A nanobody against a cytochrome c domain-containing protein

The target, a cytochrome c domain-containing protein from a Deltaproteobacteria bacterium: MRQIFHWPVMGGIGLLIISTTVEMSIAAPVGLALYKKACKKCHGKLGEGKKSKADPSKFKYPPINQLSEENLGKAINKYREMWQRQTFNKTEKKMAKPSGKLSDEDIKALVAFITSKLKKNE

The starting nanobody: QVQLVESGGGLVQAGGSLRLSCAASGIALFLYVMAWYRQDPGKQRALVARIIDDDSTEYDDSVKGRFTISRDNAKNTVHLQMNSLKPEDTAVYYCNAQSPLGSDEYWGQGTQVTVSS

The site had a loop side and a helical side. Target loop residues S57, K58, F59, P63 and Q66 lay against the binder's framework and CDRs. Next to them, a target helix carrying N71, K74, A75, K78, Y79 and M82 met mainly CDR1, while a helical stretch around target T91 to M95 met mainly CDR3. Numbering is sequential along each chain and follows no antibody scheme.

All the structures and binding effects here, however plausible, were computed rather than measured. Each mutant was made from the best design so far, called the parent, and compared with it.

1. The variant with L to H at position 101, in CDR3, was predicted to be a stronger binder than the parent. The leucine had packed against target C42, Y61, K94 and M95, whereas the histidine kept only K94. A polar ring may have suited the surroundings of that lysine better, but the contacts alone did not explain the gain. This mutant became the parent.

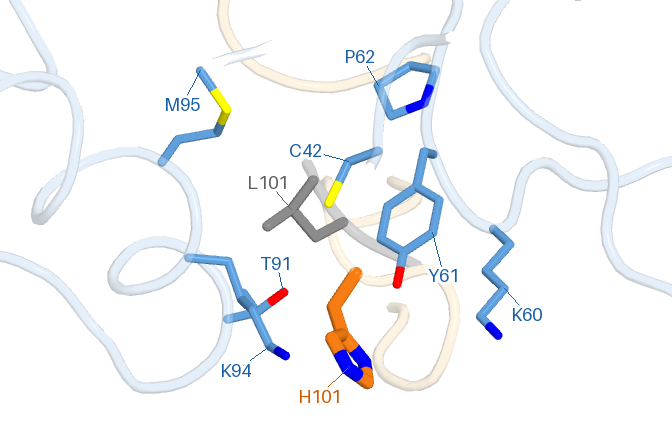
L to H at position 101, with the old side chain gray, the new one orange, and target residues including C42, Y61, K94 and M95 blue. The close-ups each come from a single predicted structure, whose polar contacts are dashed; the discussion ignores those that don't recur across predictions.

2. Together, L to K at position 31 in CDR1, and P to D at 100 and Y to R at 106 in CDR3, fell far short of the parent in predicted binding. The mutant could not be placed reliably on the target. In the parent, binder L31 and P100 both lay against target Y79, and L31 also reached target A75, K78 and M82, while binder Y106 was peripheral. Putting charges on this largely nonpolar patch was a plausible cause, although no edit was isolated.

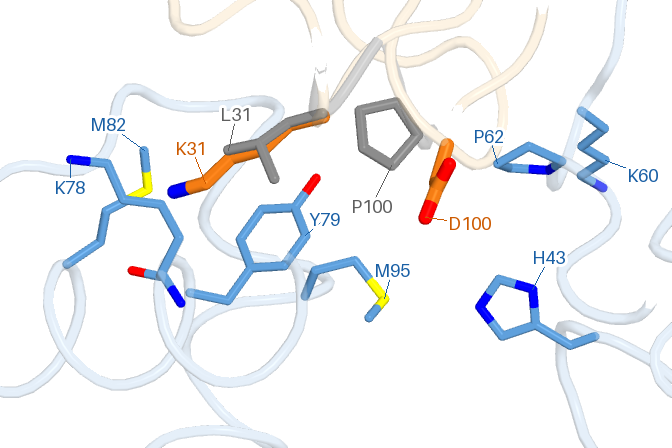
P to D at position 100 and L to K at 31, overlaid on the parent's pose near target K78, Y79 and M82.

3. With R to K at position 50 in CDR2, and Q to F at 98 and H to K at 101 in CDR3, the modelled interface was far worse than the parent's. No convincing pose emerged. Binder R50 and Q98 had hydrogen bonded to the backbone of target S57 and F59, respectively, and binder H101 had rested on target K94. A phenylalanine side chain cannot make glutamine's bond, and a lysine beside K94 might be repelled, but these effects could not be separated.

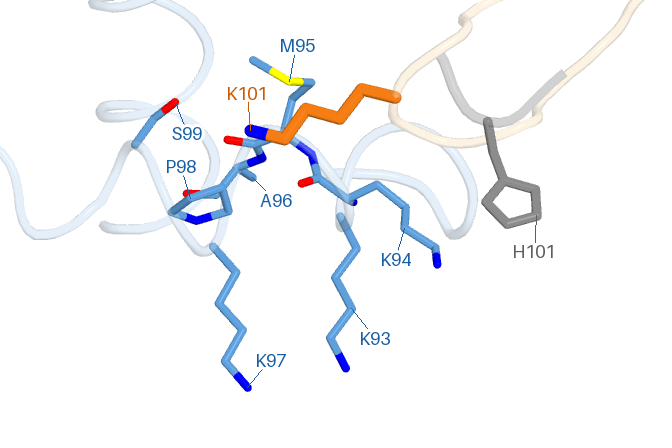
H to K at position 101, overlaid on the parent's pose near target K93, K94, M95 and K97.

4. Carrying Y to F at position 32 in CDR1, with I to V at 52 and S to Y at 56 in CDR2, the binder was expected to attach far less firmly. Its placement became uncertain. The edits removed the hydroxyl of binder Y32, a residue that had bonded to target N89 and E92, shortened a side chain packed against target F59, P63 and Q66, and replaced a serine bonded to Q66 with a bulky ring. Any of these could have contributed.

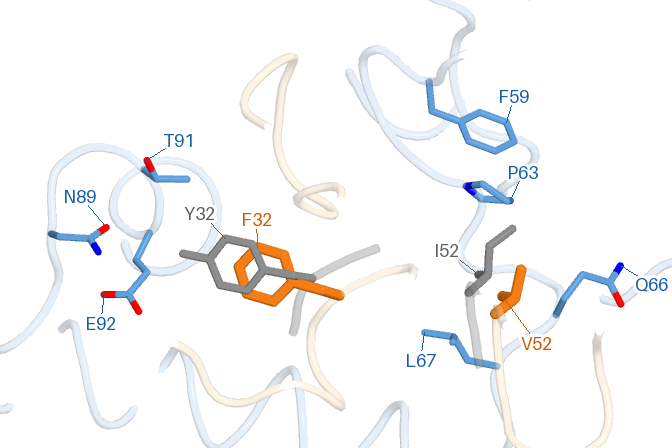
I to V at position 52 and Y to F at 32, with target F59, P63, Q66, N89 and E92.

5. The variant with E to Y at position 105, in CDR3, was a much weaker predicted binder than the parent. The glutamate had packed against target K58 and formed a salt bridge with it, and the mutant had no dependable pose. I inferred that, with CDR3 as it stood in this parent, tyrosine could not make up for the lost charge pair.

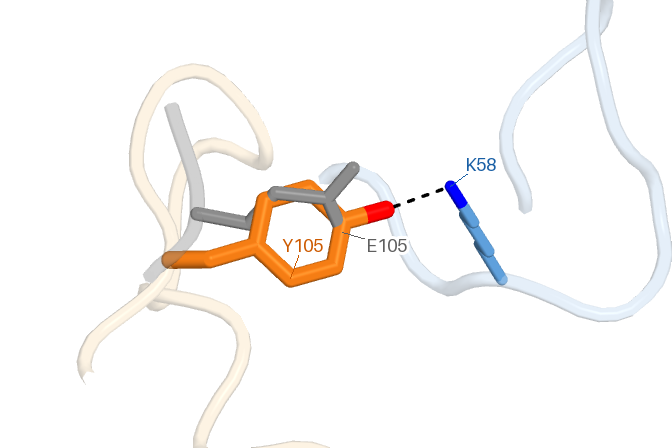
E to Y at position 105, beside target K58.

6. The edit I to H at position 27, in CDR1, underperformed the parent in the prediction. The isoleucine had only grazed target N89 and E92, and the histidine grazed E92. The larger changes were elsewhere: binder F30 lost target K78, and binder L31 lost target Y79 and M82. New contacts from binder V33 to target P62 and binder H101 to target Y79 apparently did not compensate. I27 may have helped hold CDR1 against the helix, and it was retained.

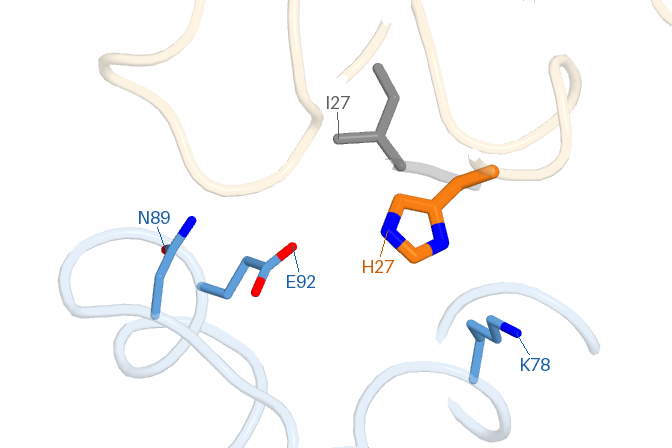
I to H at position 27, with target K78, N89 and E92.

7. For V to D at position 33, in CDR1, the computed interface was far poorer than the parent's. The valine had packed against target F59, and with aspartate the binder found no reliable position. Burying a carboxylate against a phenyl ring would cost it its water and offer little in return, which probably accounted for the loss.

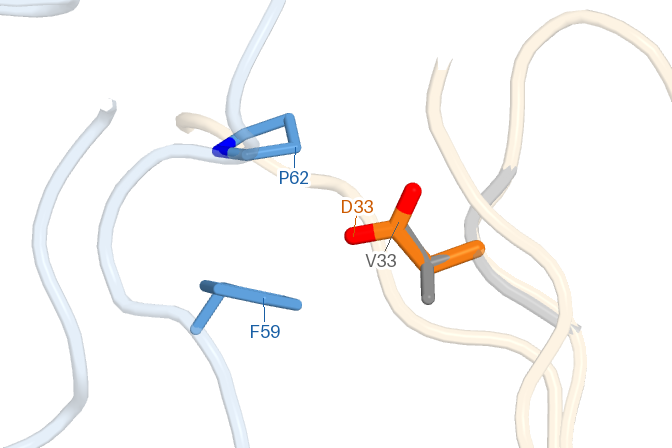
V to D at position 33, overlaid on the parent's pose beside target F59 and P62.

8. With A to Y at position 28 and L to W at 31 in CDR1, plus D to Y at 104 in CDR3, the binder was predicted to hold on much less firmly. The complex was too uncertain to show new contacts. Binder A28 and D104 had only brushed target K78 and T91, respectively, whereas binder L31 sat squarely on the helix. Crowding by the large rings seemed likely, though I could not assign it to one of them.

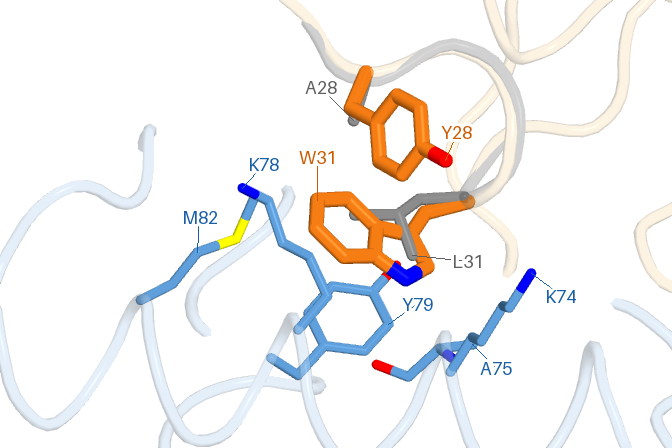
L to W at position 31 and A to Y at 28, overlaid on the parent's pose near target A75, K78, Y79 and M82.

9. The variant with V to I at position 33 was modelled as a weaker binder than the parent. The isoleucine kept target F59 and also reached P62, but binder framework residue Y37 lost its hydrogen bond to the backbone of target S57. The extra carbon may have nudged the target loop out of place. Staying nonpolar cost less than aspartate had, yet valine remained the best fit tried.

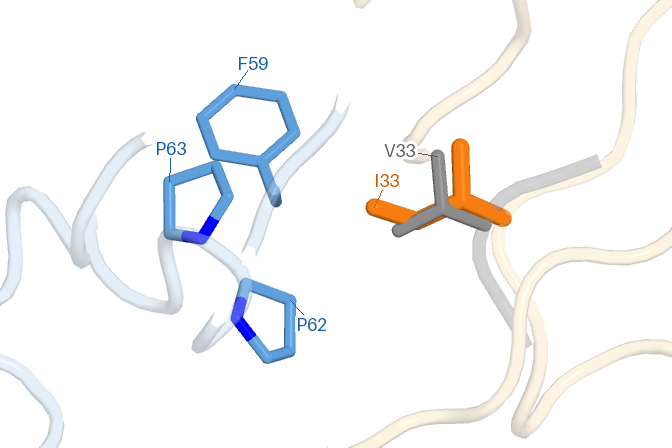
V to I at position 33, with target F59, P62 and P63.

10. Set against the parent, I to T at position 52, in CDR2, fared far worse in predicted binding. The isoleucine had covered target F59, P63 and Q66, and the threonine mutant gave no trustworthy pose. Both residues branch at the beta carbon, so the result suggested that this spot needed isoleucine's nonpolar bulk.

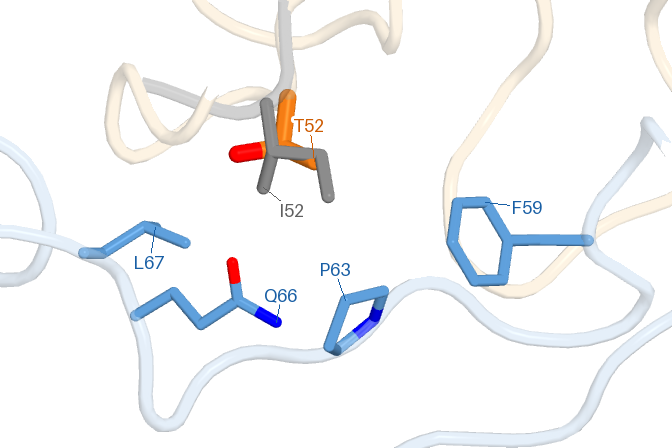
I to T at position 52, overlaid on the parent's pose near target F59, P63, Q66 and L67.

11. With H to E at position 101, the predicted interface was much worse than the parent's. The histidine had packed against target K94, so a salt bridge might have seemed within reach, but the mutant had no well-defined pose. The nonpolar neighbours that leucine once touched, including target Y61 and M95, may have accepted an uncharged side chain more readily than a carboxylate.

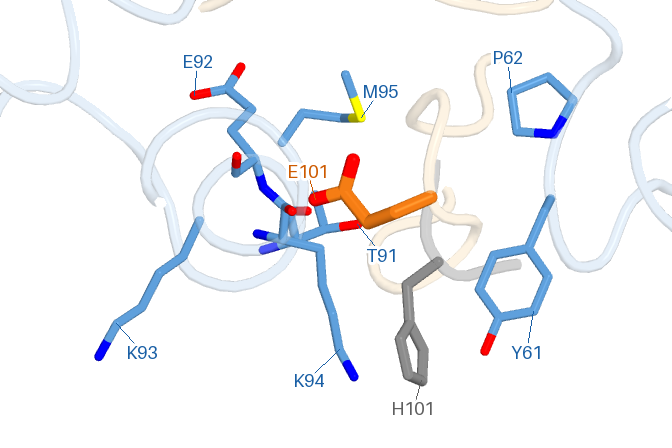
H to E at position 101, overlaid on the parent's pose near target Y61, E92, K94 and M95.

12. Carrying D to N at position 54 and S to G at 56 in CDR2, with P to F at 100 in CDR3, the binder was expected to attach about as firmly as the parent. The CDR2 edits gave up hydrogen bonds to target N71 and Q66. The phenylalanine reached target P62, I64 and L67 in place of proline's partner Y79, which now bonded to binder H101. Binder V33 gained target P62, but binder L31 lost target M82 and binder Y32 lost its bonds to target N89 and E92. Gains and losses seemed to cancel, and the parent was kept.

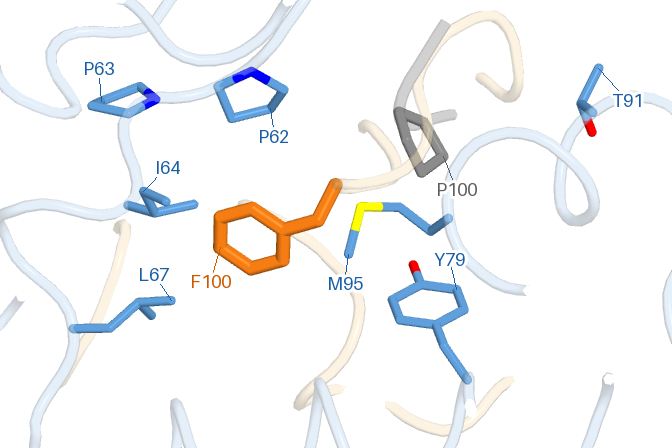
P to F at position 100, with target P62, I64, L67 and Y79.

13. The variant with L to M at position 31, D to S at 53 and Y to H at 106, one edit in each CDR, was computed to be a far weaker binder than the parent. It could not be positioned with confidence. Binder D53 had packed against target L67 and N71 and bonded to N71 and the S68 backbone. Serine may have been too short for that role, although the loss of leucine's fit on the helix could also have mattered.

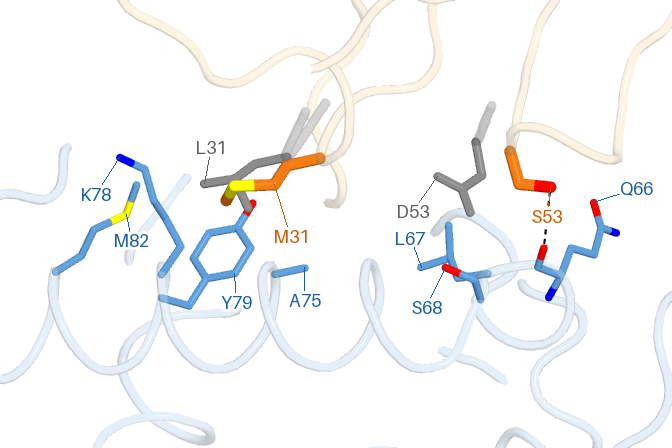
L to M at position 31 and D to S at 53, with target L67, S68, Y79 and M82.

14. The combination of F to W at position 30 and Y to L at 32 in CDR1, with G to M at 102 in CDR3, was predicted to trail the parent by a wide margin. No credible complex emerged. Binder F30 had lain across target K74, A75 and K78, and binder G102 had passed close to target F59 and K60. Larger residues might not have fitted at either place, and leucine could not reproduce the tyrosine's hydrogen bonds, so the cause remained open.

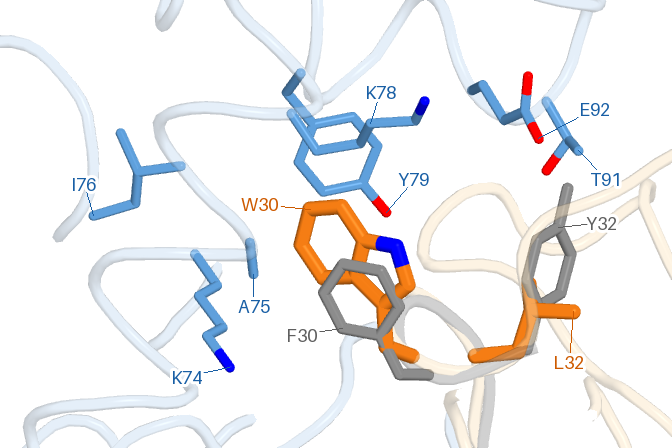
F to W at position 30 and Y to L at 32, overlaid on the parent's pose near target K74, A75, K78 and E92.

15. With D to E at position 55 in CDR2, and S to P at 99 and E to Y at 105 in CDR3, the modelled interface was better than the parent's. Position 55 made no lasting contact before or after. The proline stayed against target T91 without serine's hydrogen bond. The tyrosine gave up the salt bridge but still packed along target K58, and it bonded to the backbone of target F59. In the binder framework, Y37 gained packing against target S57, and W107 against target K58. Since the same tyrosine alone had done badly in mutant 5, its value depended on its companions; perhaps proline stiffened CDR3 in a shape that suited it. All three edits passed into the new parent.

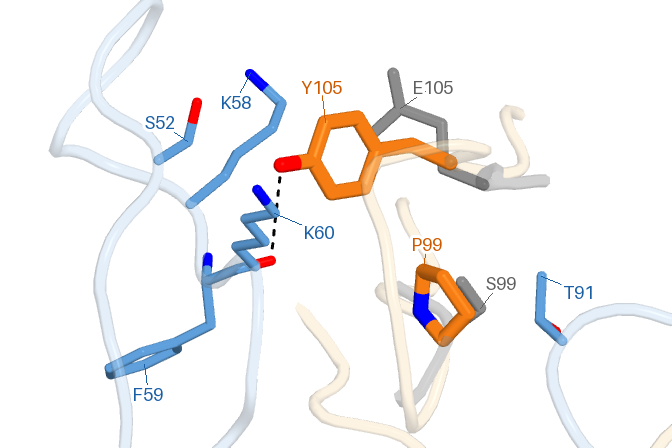
E to Y at position 105 and S to P at 99, with target K58, F59 and T91.

16. Carrying P to F at position 100 as its only edit, the binder was predicted to attach less firmly than the new parent. The proline had touched target Y79 and E92, while the phenylalanine lay against target P62, P63, I64 and L67. Binder Q98 gained packing on target F59 and P62, but binder V33 traded F59 for P62, and binder Y32 lost its bond to target N89 and its packing on E92. As in mutant 12, the ring's new contacts seemed to come at CDR1's expense. Proline stayed.

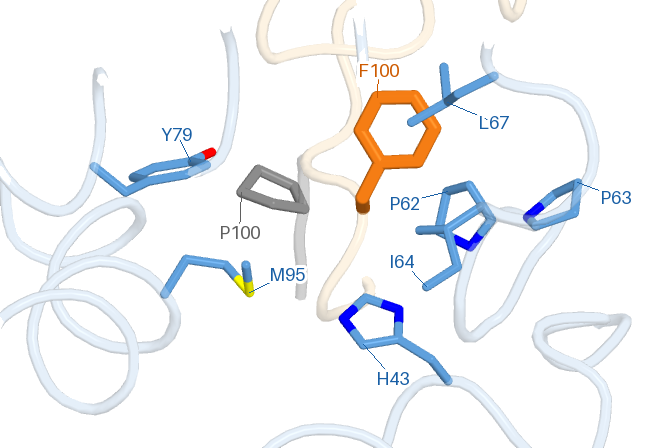
P to F at position 100, with target P62, P63, I64, L67 and Y79.

17. The variant with I to P at position 27, I to V at 52 and G to N at 102, again one edit per CDR, was a much weaker predicted binder than the parent. Its pose was unresolved. Valine would have trimmed the packing against target F59 and P63, asparagine might have disturbed the backbone hydrogen bond between binder G102 and target K60, and proline could have reshaped CDR1. None of these edits was tested alone.

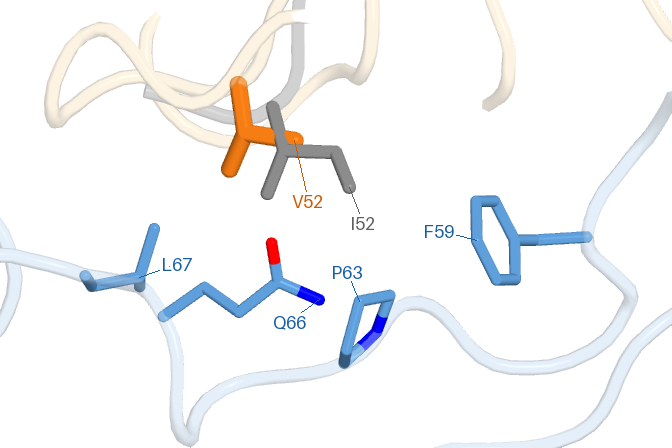
I to V at position 52, overlaid on the parent's pose near target F59, P63, Q66 and L67.

The best design was mutant 15, which carried D to E at position 55, S to P at 99, L to H at 101 and E to Y at 105. It was predicted to bind far better than the starting nanobody, and its interface was modelled with confidence.

Its sequence: QVQLVESGGGLVQAGGSLRLSCAASGIALFLYVMAWYRQDPGKQRALVARIIDDESTEYDDSVKGRFTISRDNAKNTVHLQMNSLKPEDTAVYYCNAQPPHGSDYYWGQGTQVTVSS

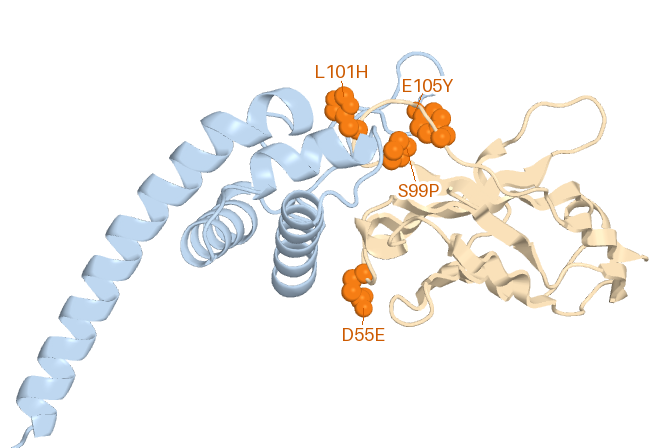
The whole final complex, with the target pale blue, the binder pale orange and the side chains that differ from the start as orange spheres.

The predictions favored a binder that fitted closely around target F59, with valine at binder position 33 and isoleucine at 52. Around that nonpolar core, binder Y37, R50, Q98, G102 and Y105 hydrogen bonded to the target backbone between S57 and K60. On the helical side, the favored design kept nonpolar F30, L31 and P100 against the patch around target A75, K78 and Y79. Polar binder residues secured the edges, with Y32 bonding to target N89 and E92, and D53 to target S68 and N71.

In CDR3, the predictions preferred histidine at 101 to leucine or glutamate, and favored tyrosine at 105 only in the company of binder P99 and E55. They disfavored acidic residues at 33 and 101, a smaller polar residue at 52 and histidine at 27. They also argued against extra bulk at 33 or 100, where reaching new target surface came with the loss of existing hydrogen bonds.